Side-chain changes in an antibody Fv against a Roseateles HMA domain

Target, from an HMA domain-containing protein of Roseateles: MNSYDFKLPDMSCGHCVASITAAMAELDAQAALDFKRDTRELQVKTELPREAVAAALSEAGYPPAP

Starting antibody Fv: VH: EVTLKESGPALVKPTQTLTLTCTFSGFDFSTGAGLIGWIRQPPGKALEWLANILPRDGKYYNPSLKNRLTISKDTSKNQVVLTMTNMDPVDTATYYCARVDSSNRTVWGQGTMVTVSS VL: DIQMTQSPSSLSASVGDRVTITCLASEDIDDDLAWYQQKPGKAPKLLIYAADNLESGVPSRFSGSGSGTDYTLTISSLQPEDFATYYCQQLNTLLITFGGGTKVEIK

Residues are numbered sequentially along each chain, not by an antibody scheme. All structures and binding effects described here come from computation, not from measurement.

The site spans helices and loops. In the starting design, target His15 meets heavy-chain Val100, Asp101 and Asn104 of CDR-H3 and light-chain Leu91 and Asn92 of CDR-L3. Target Arg37 forms salt bridges with light-chain Asp30 and Asp32, while CDR-H1 and CDR-H2 cover target Glu59 to Tyr62. Each variant is made from, and compared with, the best design so far, called the reference.

1. What does heavy-chain Ala33Phe do in CDR-H1? Result: The variant ranks worse, and the starting design remains the reference. The alanine rests against target Gly61 and Tyr62, whereas the phenylalanine cannot be placed reliably. A ring may be too large for a space that suits a methyl group.

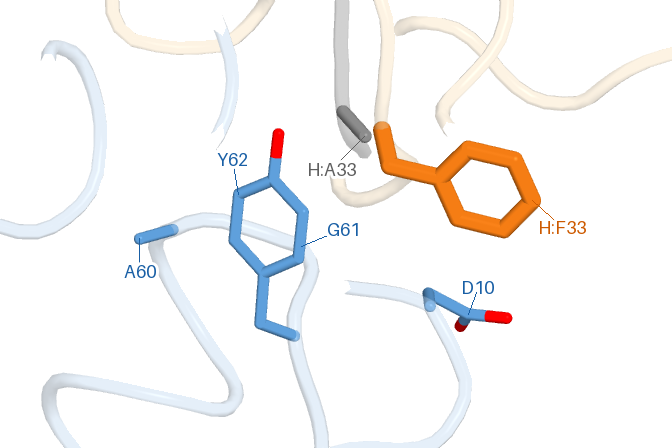
Heavy-chain Ala33Phe is shown with target Asp10, Ala60, Gly61 and Tyr62, with the old side chain gray, the new one orange and the target residues blue. Throughout, dashed lines are the polar contacts of just the one model drawn; the text follows the consensus of the predictions, so the two can differ.

2. How does heavy-chain Arg56Asn fare in CDR-H2? Result: It ranks better and becomes the reference. Arginine forms salt bridges with target Glu26 and Glu59 and lies against Ala60, while asparagine only grazes Glu59 and Ala60. Packing is also lost between heavy-chain Ala33 and target Gly61, and between light-chain Leu91 and target His15. These losses do not explain the gain, although exposed salt bridges often repay little of the cost of immobilizing a long side chain.

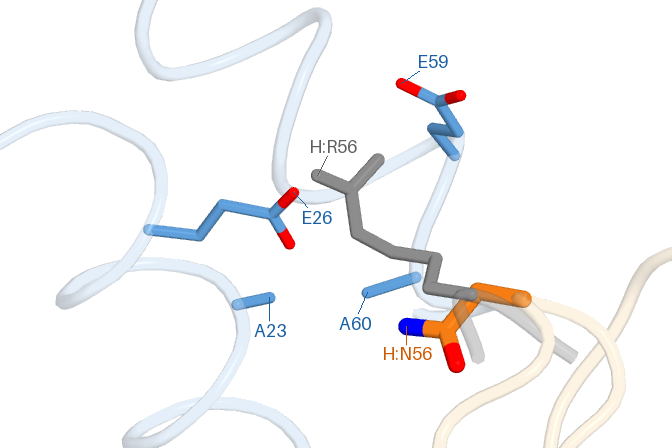
Heavy-chain Arg56Asn is shown with target Ala23, Glu26, Glu59 and Ala60.

3. What follows from light-chain Asn92Arg in CDR-L3? Result: The change is predicted to be deleterious and is dropped. Asn92 makes a backbone-to-backbone hydrogen bond with target His15, and its replacement puts a positive charge near target Arg37. Light-chain Leu91 regains its packing against His15, but repulsion between the arginines probably outweighs this.

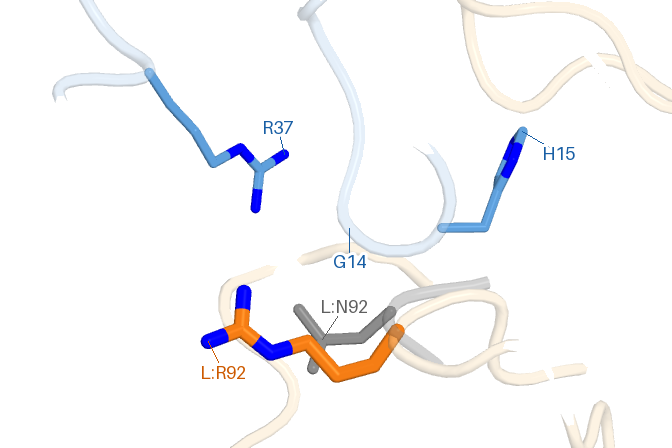
Light-chain Asn92Arg is shown with target Gly14, His15 and Arg37.

4. What is the effect of heavy-chain Gly32Thr in CDR-H1? Result: This variant is expected to be a much stronger binder, and it is the new reference. Glycine lightly brushes target Ala60 and Gly61, and threonine brushes only Gly61, so direct contacts do not account for the gain. Replacing a flexible glycine may help the loop hold its binding shape.

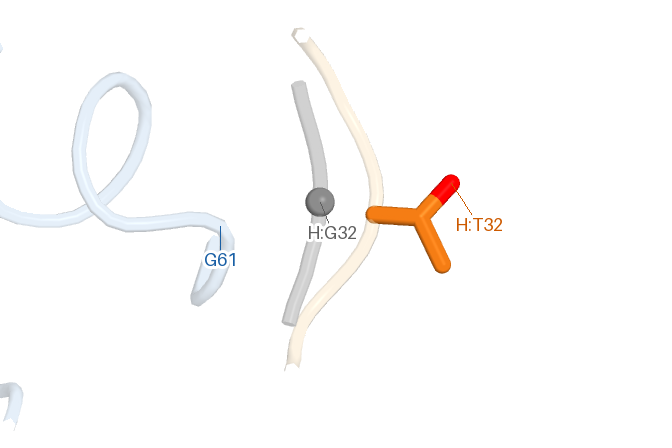
Heavy-chain Gly32Thr is shown with target Gly61.

5. What happens with heavy-chain Pro55Trp in CDR-H2? Result: It ranks far worse and is not kept. Proline makes only glancing contact with target Glu59 and Ala60, and the tryptophan has no dependable modelled position. The loop may need the rigidity of proline, or may lack room for an indole ring.

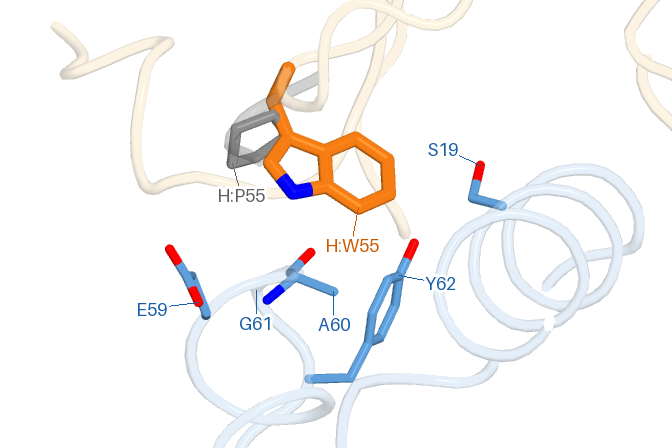
Heavy-chain Pro55Trp is shown with target Ser19, Glu59, Ala60, Gly61 and Tyr62.

6. How does heavy-chain Thr32Ser compare with the reference? Result: The change is predicted to be neutral, so Thr32 stays. Both side chains just reach target Gly61. The extra methyl group of threonine seems to matter little, which fits the idea that either residue steadies CDR-H1 better than glycine does.

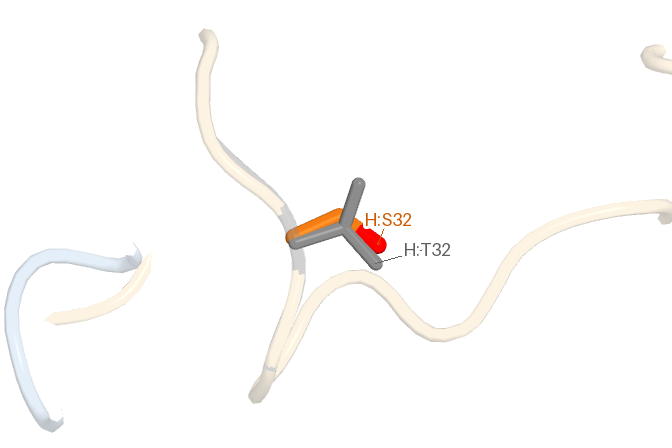
Heavy-chain Thr32Ser is shown, with no target residue near enough to be drawn.

7. What does heavy-chain Asp101Ile do in CDR-H3? Result: It is predicted to destabilize the complex greatly, and the reference stands. Both residues hydrogen-bond to target His15 through their backbone, and light-chain Asp32 even gains packing against target Cys13. The contacts leave the loss unexplained; perhaps aspartate supports a loop shape that branched, nonpolar isoleucine does not.

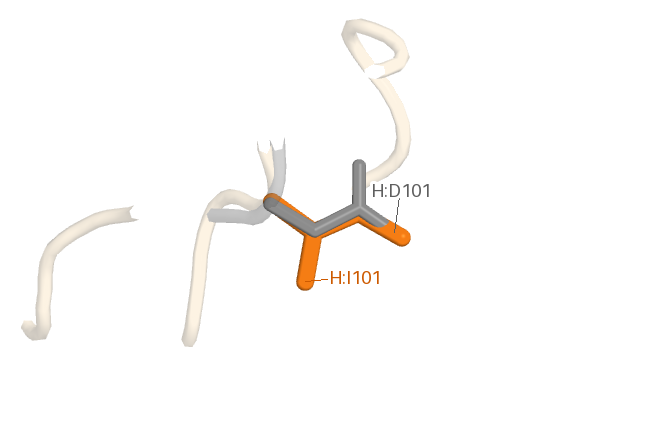
Heavy-chain Asp101Ile is shown, with no target residue within drawing range.

8. How does light-chain Thr93Pro fare in CDR-L3? Result: The variant is far inferior by the score and is set aside. Threonine has only marginal contact with target His15, and the placement of proline is uncertain. Proline restricts the backbone and removes an amide hydrogen, which could disturb the bonds that neighbouring light-chain Leu91 and Asn92 make to His15.

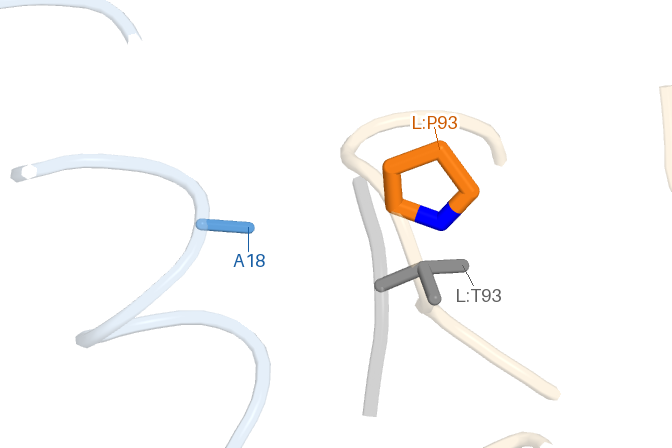
Light-chain Thr93Pro is shown with target Ala18.

9. What follows from light-chain Asp30Trp + Asn92Leu, in CDR-L1 and CDR-L3? Result: A much weaker binder is expected, and neither change is kept. The salt bridge from Asp30 to target Arg37 gives way to a faint touch from tryptophan, while Leu92 retains the backbone bond to target His15. The lost charge pair is a likely cause, but the two changes are not tested separately.

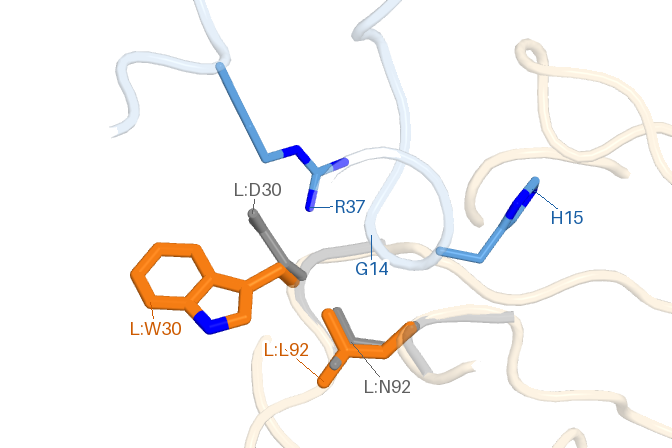
Light-chain Asp30Trp + Asn92Leu is shown with target Gly14, His15 and Arg37.

10. What is the effect of heavy-chain Ser102Tyr in CDR-H3? Result: It ranks far worse, so serine stays. Either residue lies against target Asp10 and makes a backbone hydrogen bond to target Ser12, so the contacts offer no explanation. Fitting a large ring so close to this target loop may introduce strain.

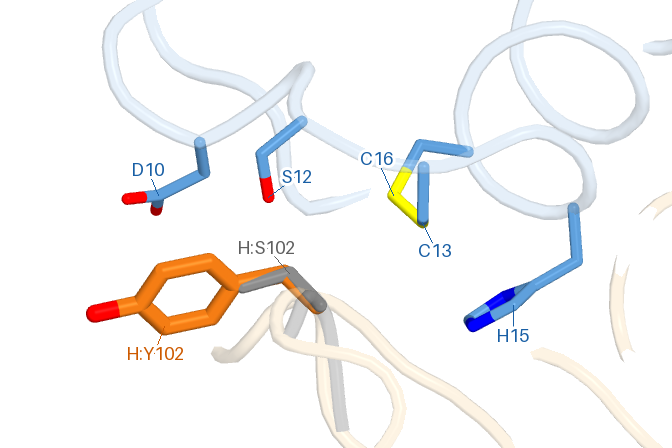
Heavy-chain Ser102Tyr is shown with target Asp10, Ser12, Cys13, His15 and Cys16.

11. What happens with light-chain Leu94Val in CDR-L3? Result: By the score it is inferior, and leucine is retained. Leucine sits against target Ala18 on a helix, whereas valine only skims His15, Ala18 and Ser19. Both side chains are nonpolar, so the shorter reach of valine is the probable shortcoming.

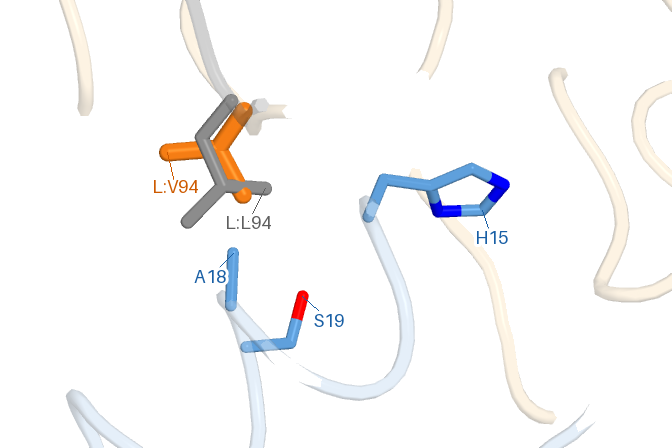
Light-chain Leu94Val is shown with target His15, Ala18 and Ser19.

12. What does light-chain Asp32Tyr do in CDR-L1? Result: The change is predicted to be strongly deleterious and is discarded. Aspartate both hydrogen-bonds to the backbone of target Gly14 and pairs with target Arg37. Tyrosine is not placed with confidence, and a bulky, neutral side chain is unlikely to fill both roles of a compact carboxylate.

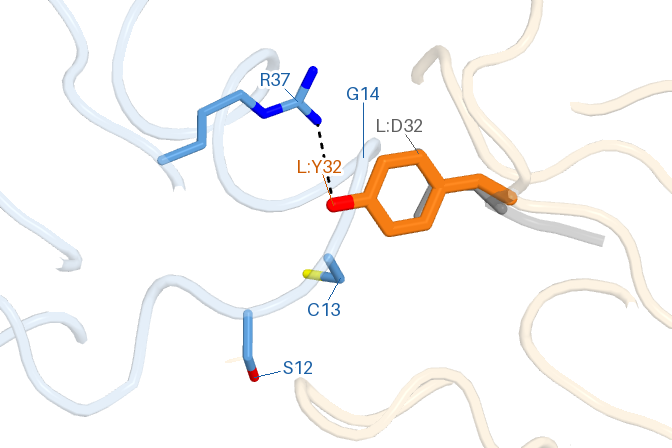
Light-chain Asp32Tyr is shown with target Ser12, Cys13, Gly14 and Arg37.

13. How does heavy-chain Ala33Ile + Asn56Asp compare with the reference? Result: The pair ranks far worse and is not carried forward. In the reference, Ala33 shares a backbone hydrogen bond with target Gly61 and touches Tyr62, while Asn56 now rests against target Glu59 and Ala60. Neither replacement has a reliable position. Isoleucine may crowd the target loop and aspartate may repel Glu59, but their effects cannot be separated.

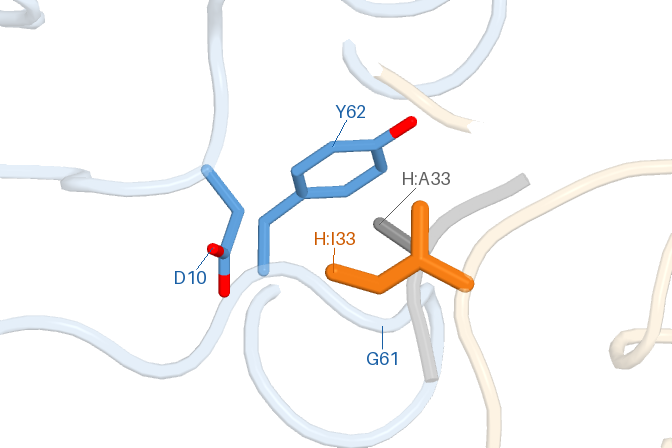
Heavy-chain Ala33Ile is shown with target Asp10, Gly61 and Tyr62.

14. What follows from heavy-chain Leu54Val + light-chain Ile96Phe, in CDR-H2 and CDR-L3? Result: Together they are predicted to stabilize the complex, and both enter the reference. Valine loosens the contact that Leu54 has with target Ser19, while phenylalanine packs against target His15 where Ile96 has no consistent contact. Heavy-chain Leu35 and light-chain Leu94 also gain packing against His15, and heavy-chain Ala33 against target Asp10. Fuller enclosure of the histidine is a plausible reason, though neither change can be credited alone.

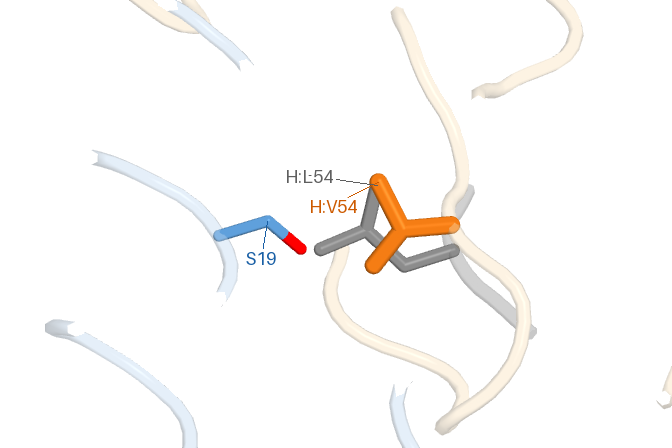
Heavy-chain Leu54Val is shown with target Ser19.

15. What is the effect of heavy-chain Ala33Lys + light-chain Phe96Tyr? Result: The variant is expected to be a much weaker binder, leaving the reference unchanged. Ala33 fits against target Asp10 and Tyr62 and bonds to the Gly61 backbone, while Phe96 contacts target His15. Neither new residue can be positioned reliably. Crowding by lysine would agree with the other enlargements of Ala33, but burying the tyrosine hydroxyl could also be costly.

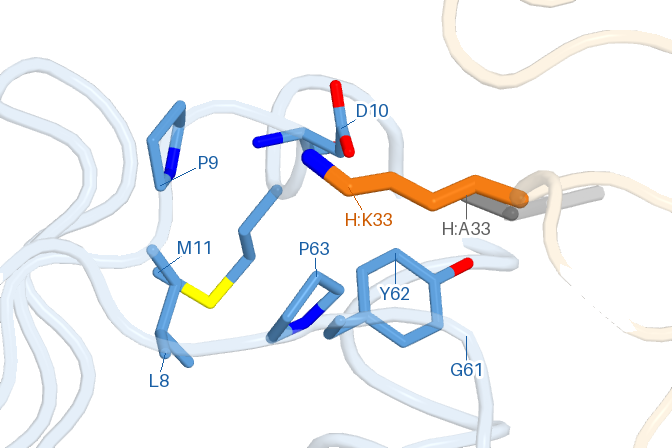
Heavy-chain Ala33Lys, laid onto the earlier design's pose, is shown with target residues including Asp10, Met11, Gly61 and Tyr62.

16. How does heavy-chain Asn104Ile + light-chain Phe96Trp fare? Result: It ranks far worse, and both changes are dropped. Ile104 touches target Cys13 but lacks the hydrogen bond that asparagine makes to target His15. Trp96 loses the packing of phenylalanine against His15 and finds no stable target contact. His15 also loses its backbone bond with light-chain Leu91 and its packing with light-chain Leu94. The loss probably reflects a disrupted histidine pocket, to which either change may contribute.

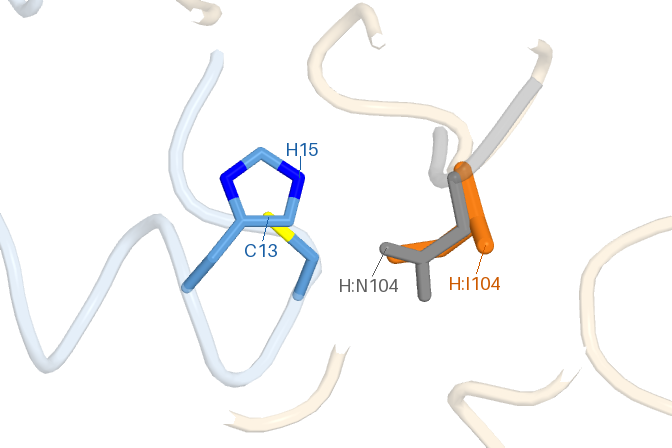
Heavy-chain Asn104Ile is shown with target Cys13 and His15.

The best design overall is variant 14, which carries heavy-chain Gly32Thr + Leu54Val + Arg56Asn and light-chain Ile96Phe. It ranks far better than the start, and its interface is predicted with confidence.

Final Fv: VH: EVTLKESGPALVKPTQTLTLTCTFSGFDFSTTAGLIGWIRQPPGKALEWLANIVPNDGKYYNPSLKNRLTISKDTSKNQVVLTMTNMDPVDTATYYCARVDSSNRTVWGQGTMVTVSS VL: DIQMTQSPSSLSASVGDRVTITCLASEDIDDDLAWYQQKPGKAPKLLIYAADNLESGVPSRFSGSGSGTDYTLTISSLQPEDFATYYCQQLNTLLFTFGGGTKVEIK

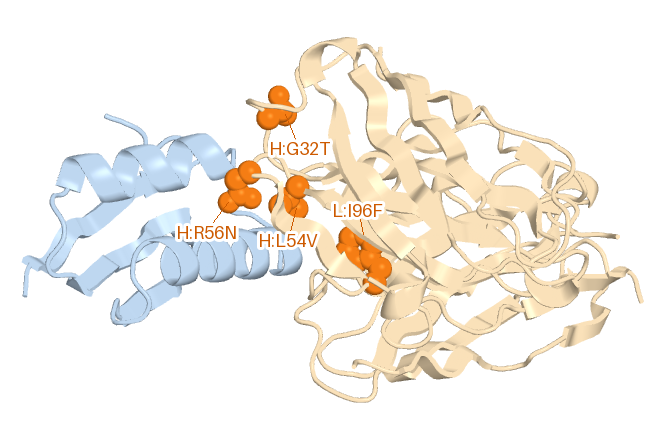
The whole final complex is shown with the target pale blue, the binder pale orange and the side chains that differ from the start as orange spheres.

The predictions favor a binder that encloses target His15. Heavy-chain Leu35 and Val100 and light-chain Leu94 and Phe96 supply nonpolar packing, with leucine preferred to the shorter valine at light-chain 94. Hydrogen bonds come from heavy-chain Asn104 and from the backbones of heavy-chain Asp101 and light-chain Leu91 and Asn92. Beside this pocket, aspartates at light-chain 30 and 32 are favored as partners for target Arg37.

Against the target loops, the predictions favor small residues: alanine at heavy-chain 33 and serine at 102. They also prefer threonine or serine to glycine at heavy-chain 32, and asparagine to arginine at 56. Valine at heavy-chain 54 and phenylalanine at light-chain 96 are supported as a pair.

They disfavor bulky side chains at heavy-chain 33, 55 and 102 and light-chain 32, positive charge near target Arg37, proline at light-chain 93, and isoleucine in place of heavy-chain Asp101, even though its backbone bond survives.